User: How does this starting minibinder sit on its target, a cell division protein from Roseibacillus?

Target: MPLITQTTRIKAPAKRVFDLSRSIELHLQSAGDTNERAIGEITTGLMTEGQELTWEGSHLRFRQSLTVKITEFHRPDSFTDEMVKGPFSHMKHVHRFEESDEKVTTMIDEFDYSTRGGLLGWFIENSYLTAHLRRFLAERNKVIKRVAESEEWREFLKDEPLED

Starting design: SREEKIKFVIKILIFMVIMYVDLRKEYKKLKDDDDSDEEEEEEYKKDIKNFLNKFFFVLKLLIKLLQ

Computed backbone of the complex, before any changes:
């Protein structure tokens, strides 16, 4: 069962990084060539506890959709999204944020998934899909870092209370 | 039947080639991106090598299936 772990150091307060990492618009900008879009009832804003969102994008020449639910939400320390419906057998993404005394945030991502078993499932997971998802997540994290460390974050968070 | 096994093996091989082509496209984009670093390029090279190792492993198993 594949587990992808990434750690990203970001020179910004944890509350800013946390809110950027749950921004629907920022996620869509980070999605590169997949032509990703949010469909259904919730398509803009910041994801909050209990919300279900559906992402649609192109992967391996097919339009794929993934419906996730925010199952744990502890601002600004952590939140979790889990697959409700999609191409995986299961998927869980834990986001954690640890702020240092120097106002630098360590963002930790744990992405856990599986596909249907068998030799083909093993091959897909171990030769291609984990590597593909790792790079997809790394690109997302580069965008979050760039936006959080610049003035761009104001455009994504302008409608939110910025209470500490 | 043997014919059905051969068709199944061909379909699997085609799909594996499609995955390889996609992986190579991702690497090409990385090489064209000035923001990439040496560690990131080495990770892609490891991923391609890993794909090829597992491809040939599966290929050997599929050949045995046809016997």
């Amino acid at each position: 069962m594949p587990l992808i772990t990434q750690t990203t150091r970001i020179k910004a307060p944890a509350k800013r990084v946390f809110d950027l990492s749950r921004s629907i618009e920022l996620h869509l900008q980070s999605a590169g060539d997949t032509n990703e879009r949010a469909i259904g009832e919730i398509t803009t804003g910041l994801m909050t506890e209990g919300q279900e969102l559906t992402w649609e994008g192109s992967h391996l020449r097919f339009r794929q959709s993934l419906t996730v639910k925010i199952t744990e939400f502890h601002r600004p320390d952590s939140f979790t999204d889990e697959m409700v419906k999609g191409p995986f057998s299961h998927m869980k993404h834990v986001h954690r944020f640890e702020e240092s005394d120097e106002k630098v945030t360590t963002m930790i991502d744990e992405f856990d998934y599986s596909t249907r078993g068998g030799l083909l499932g093993w091959f897909i997971e171990n030769s291609y899909l984990t590597a593909h998802l790792r790079r997809f997540l790394a690109e997302r994290n580069k965008v979050i870092k760039r936006v959080a460390e610049s003035e761009e974050w104001r455009e994504f968070l302008k409608d939110e209370p910025l209470e500490d | 039947s043997r014919e059905e096994k051969i068709k199944f093996v061909i379909k699997i091989l085609i799909f594996m080639v499609i995955m390889y082509v996609d992986l190579r496209k991702e690497y090409k984009k990385l090489k064209d991106d000035d923001d990439s670093d040496e560690e990131e390029e080495e990770e892609y090279k490891k991923d391609i090598k890993n794909f090829l190792n597992k491809f040939f492993f599966v290929l050997k198993l599929l050949i045995k299936l046809l016997q």

Advisor: The structures and every effect on binding described here come from computation, not experiment. The binder lays two helices against a largely hydrophobic target patch formed by L60, L119, W122, F123, I124 and Y128. Nearby, binder E26 and D47 form salt bridges with target R135.

User: Is the V21L, E26R mutant worse at binding than the starting design?

Advisor: No, it's predicted to be better, and becomes the running best. Binder position 26 trades a hydrogen bond to target H132 and a salt bridge with R135 for a salt bridge with target D33. V21 only grazed target R61, and L21 has no lasting contact. The charge reversal is the likelier cause, but the mutations come together.

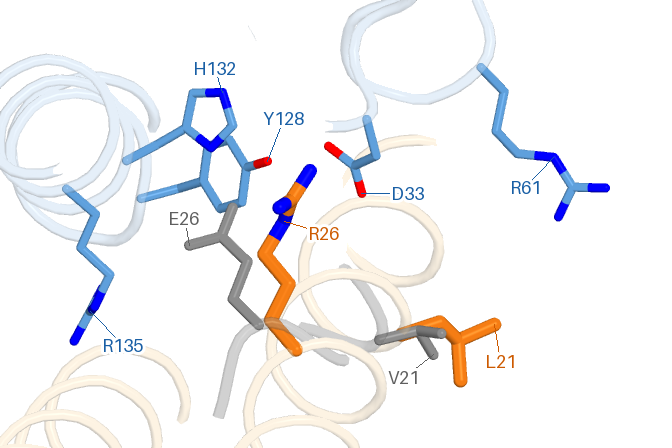
E26R and V21L, old side chains gray and new orange, with target D33, R61, Y128, H132 and R135 in blue. Here and below, any dashes link polar atoms that lie close in one sampled model; the text goes by what most predictions agree on, which may be fewer bonds.

User: Predict the consequence of I18L for target engagement.

Advisor: Probably no change, so I18 stays. It rests against target L60, whereas leucine only brushes L60 and R61. The similar hydrophobic side chain seems an adequate substitute.

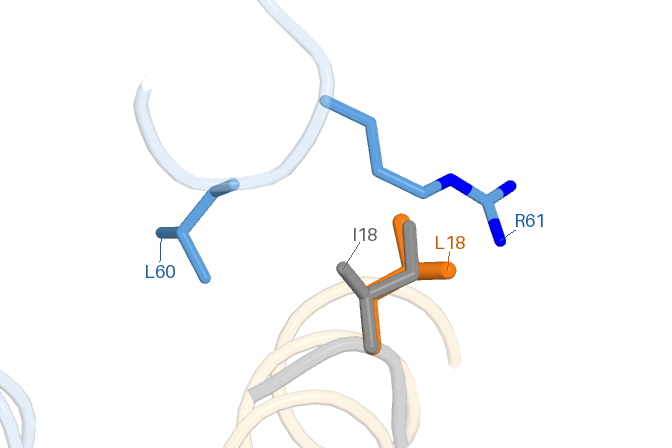
I18L with target L60 and R61.

User: Does L23E with N50S make the association less stable?

Advisor: Yes, it's predicted to be far less stable, with no reliable bound arrangement. Binder L23 lay against target Y128, and N50 hydrogen-bonded to the backbone of target N126. Burying a charge could be costly, and serine may be too short for that bond, but either mutation could be responsible.

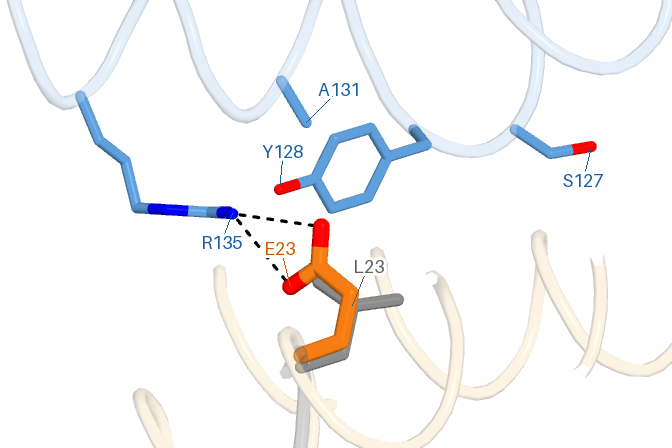
L23E with target S127, Y128, A131 and R135.

User: Is binding gained or reduced with K54I?

Advisor: Greatly reduced, in the prediction. Binder K54 lies along target W122, F123, N126 and S127, while isoleucine keeps only N126 and S127. Binder F15, M16 and M19 also lose hydrophobic contacts. Lysine's long carbon chain probably reaches the aromatic rings as a short, branched one cannot.

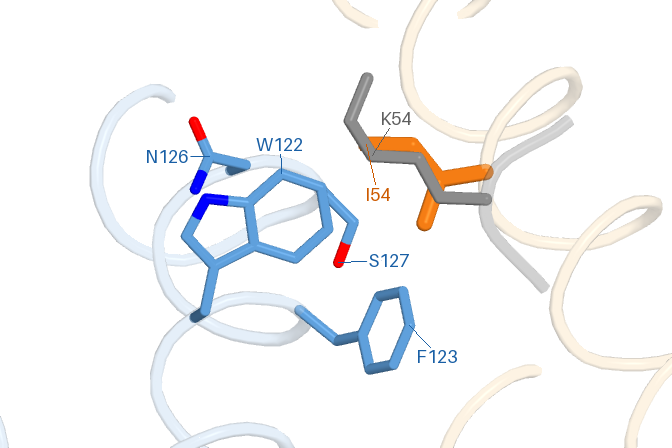
K54I with target W122, F123, N126 and S127.

User: Does D22M weaken or strengthen the binder's grip?

Advisor: It's expected to weaken it sharply, and the binder's placement becomes uncertain. D22 sits against target L60 and Y128 and hydrogen-bonds to the tyrosine. Methionine is a poor partner for such a bond, which may explain the loss.

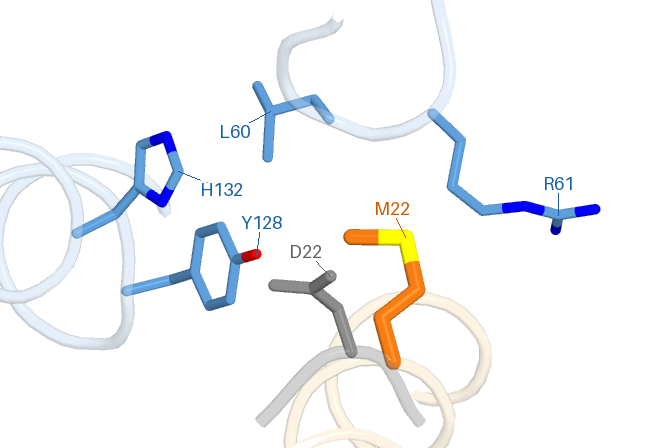
D22M with target L60, R61, Y128 and H132.

User: In which direction does M16A shift affinity?

Advisor: Upward; affinity likely rises, and this becomes the running best. Alanine still touches target F123, and binder F8, K11 and I12 gain contacts with target L119 or L120, although binder F51 leaves Y128. Removing bulk plausibly lets the first helix settle closer.

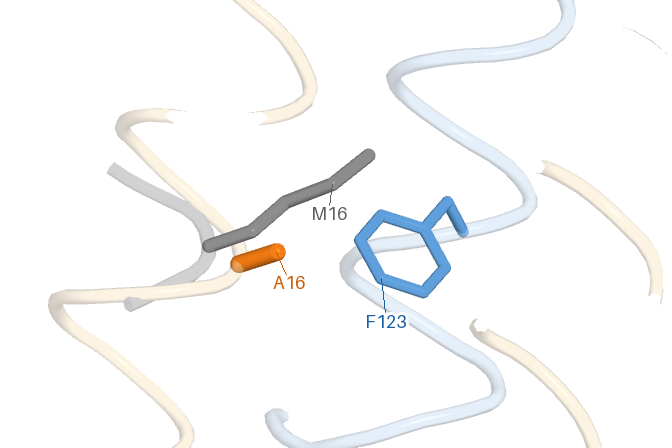
M16A with target F123.

User: With A16 in place, is the I18L mutant worse at binding than the running best?

Advisor: No, they're predicted to be comparable, and I18 stays. Leucine again exchanges packing on target L60 for glancing contacts, now including F62.

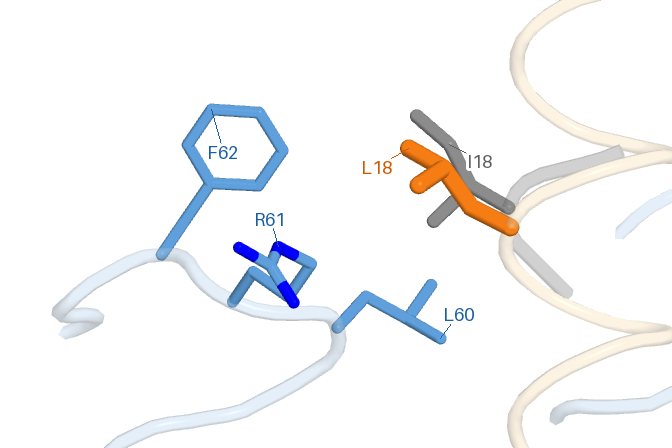
I18L with target L60, R61 and F62.

User: What does F15I do to target engagement?

Advisor: Probably nothing, so F15 remains. Both side chains meet target L120 and I124, though binder I12 slips off L120. Hydrophobic bulk seems sufficient here, without a ring.

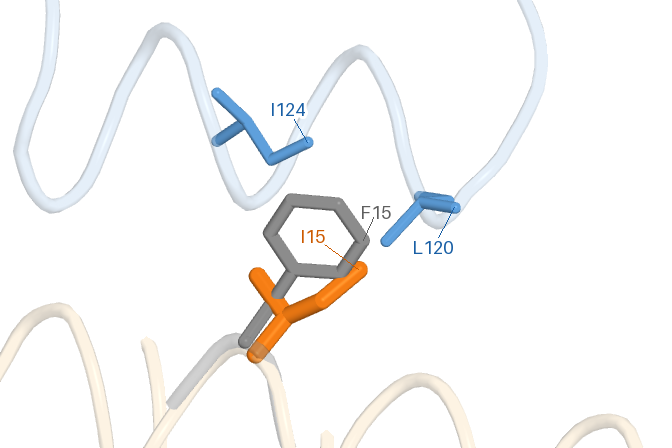
F15I with target L120 and I124.

User: Does K11F with R26L destabilize the association?

Advisor: Yes, modelled stability falls steeply. Binder K11 leaned on target L120, while phenylalanine finds no stable partner. R26, now only skimming target D33 and H132, becomes a leucine that merely skims H132. Binder F8 and I12 also leave target L119, suggesting that the first helix shifts. Neither mutation can be singled out.

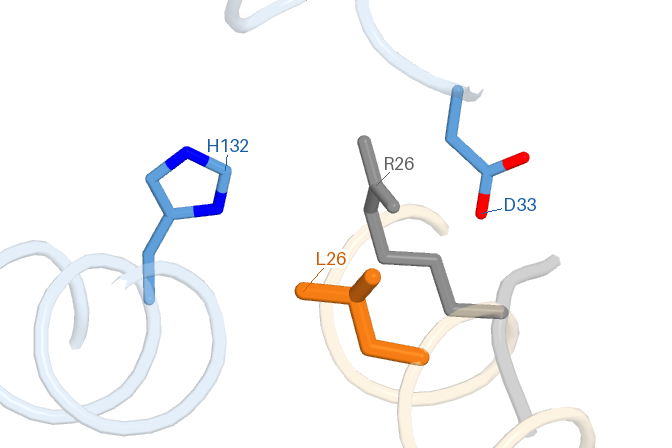
R26L with target D33 and H132.

User: Is binding gained or reduced with K25E?

Advisor: Neither; predicted binding is unchanged, and K25 stays. Lysine has no persistent contact, and glutamate adds a salt bridge with target R61, while binder E43 loses a backbone hydrogen bond with target R135. An exposed ion pair may add little because water competes for both charges.

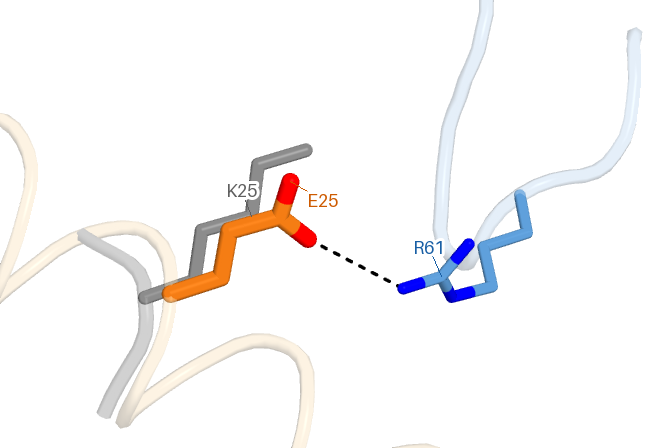
K25E with target R61.

User: Does I18K loosen or tighten the grip?

Advisor: It's predicted to loosen it. Lysine touches target F62 instead of L60, and binder F15 loses target L120. Since leucine is tolerated despite little contact with L60, the added charge may be the problem.

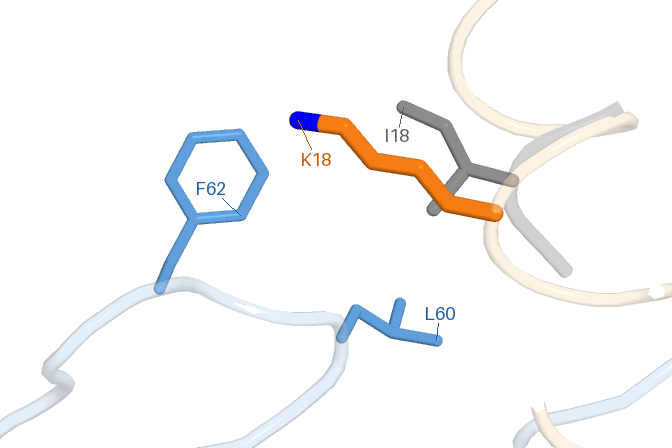
I18K with target L60 and F62.

User: Predict the direction in which R26E shifts affinity.

Advisor: Downward; affinity likely drops a long way. Glutamate regains its salt bridge with target R135, but binder F8, K11 and I12 lose contacts with target L119 or L120, and binder D33 comes near the like-charged target E139. Arginine's own contacts are faint, so its advantage may lie in how the helix sits. This supports a role for E26R in the earlier gain.

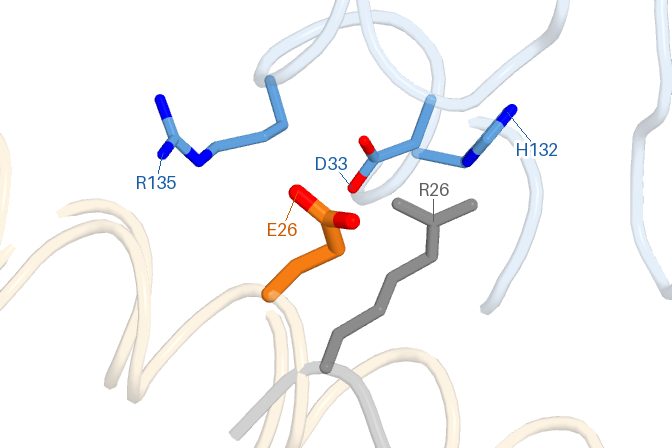
R26E with target D33, H132 and R135.

User: Is the M19Y mutant worse at binding than the running best?

Advisor: No, they're computed to be about level, and M19 is kept. Tyrosine fits among the same target residues, L60, F123, I124 and Y128, with some rearrangement of other contacts. The site appears to accept either large side chain.

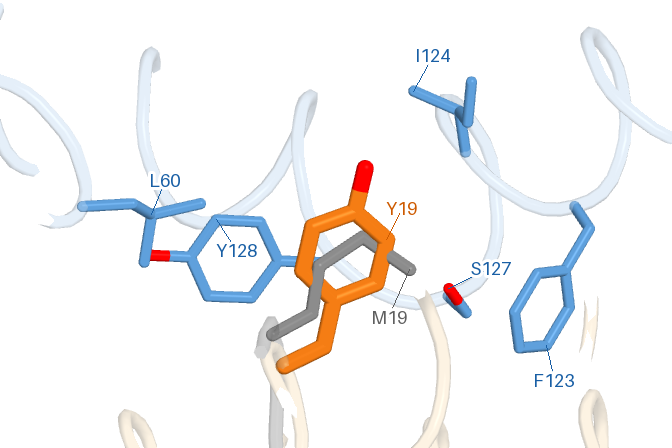
M19Y with target L60, F123, I124, S127 and Y128.

User: Predict the consequence of F8H with Y44F for engagement.

Advisor: Probably no change, and neither is adopted. Binder F8 rests on target L119, which histidine only grazes. At binder position 44, either ring lies against target R135, suggesting that the hydroxyl is dispensable, though the mutations could offset each other.

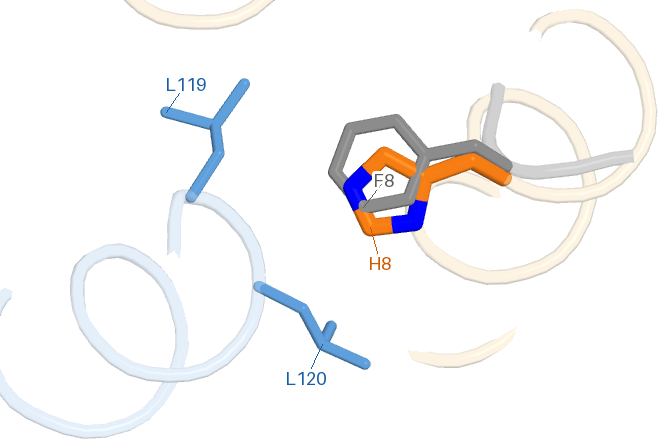
F8H with target L119 and L120.

User: Does E43D make the association less stable?

Advisor: No, predicted stability is about the same, so E43 stays. Both acids keep the backbone hydrogen bond with target R135, which apparently doesn't depend on their length.

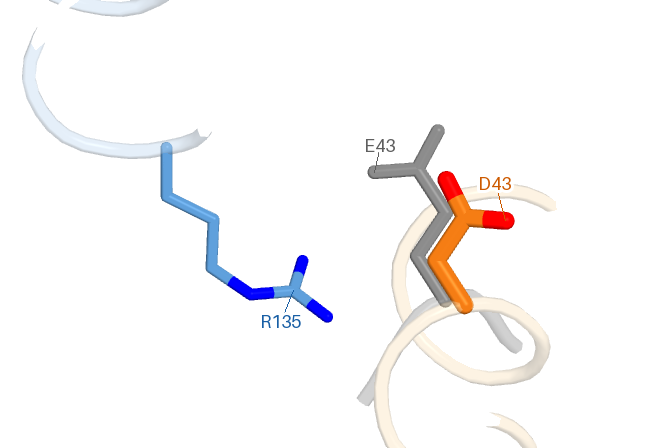
E43D with target R135.

User: Is binding gained or reduced with F55L?

Advisor: Neither, by prediction, and F55 remains. Leucine meets target F123 as phenylalanine does, so aromatic stacking seems unnecessary.

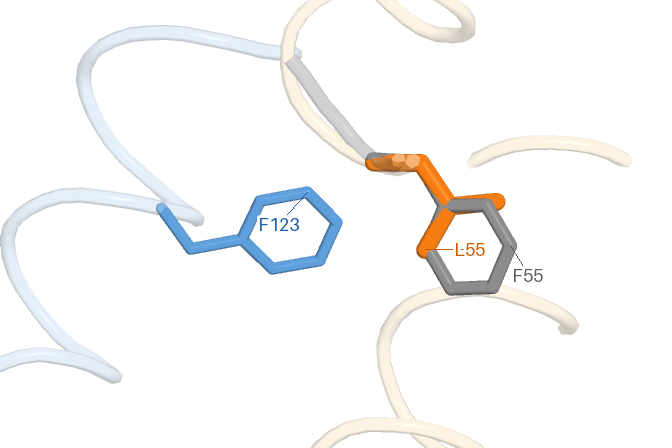
F55L with target F123.

User: Does L23V weaken or strengthen the grip?

Advisor: Neither; the modelled grip is essentially unchanged, and L23 stays. Valine still touches target Y128, so a smaller nonpolar side chain appears to suffice.

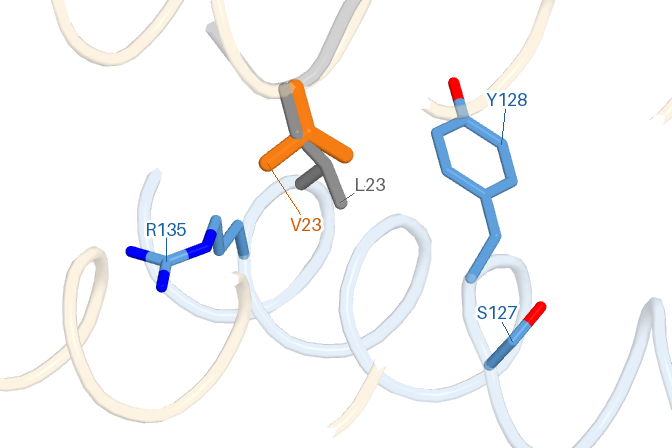
L23V with target S127, Y128 and R135.

User: Which design is best overall?

Advisor: The one carrying M16A, V21L and E26R, which has a confidently modelled interface and is predicted to bind far better than the start.

Final design: SREEKIKFVIKILIFAVIMYLDLRKRYKKLKDDDDSDEEEEEEYKKDIKNFLNKFFFVLKLLIKLLQ

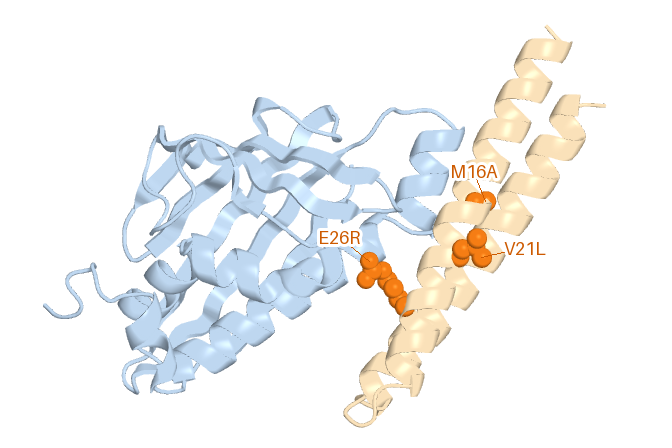
The whole final complex, target pale blue and binder pale orange, with side chains that differ from the start as orange spheres.

User: What does this target want from a binder?

Advisor: The predictions favor nonpolar cover over target L60, L119, L120, W122, F123, I124 and Y128. Binder I12, F15, I18, M19 and L23 supply it from the first helix, and F51, F55, F57, V58 and L61 from the second. Positions 15, 18, 19, 23 and 55 tolerate other hydrophobic shapes, while position 16, facing target F123, does better small.

They also favor binder D22 for its hydrogen bond to target Y128, the long K54 beside target W122 and F123, and arginine at binder position 26. Binder D47 pairs with target R135, though its importance is untested.

They argue against lysine at binder position 18, methionine at 22, glutamate at 26 and isoleucine at 54, and against combining L23E with N50S or K11F with R26L. An added salt bridge alone is no promise of better predicted binding, especially if hydrophobic packing is lost along with it.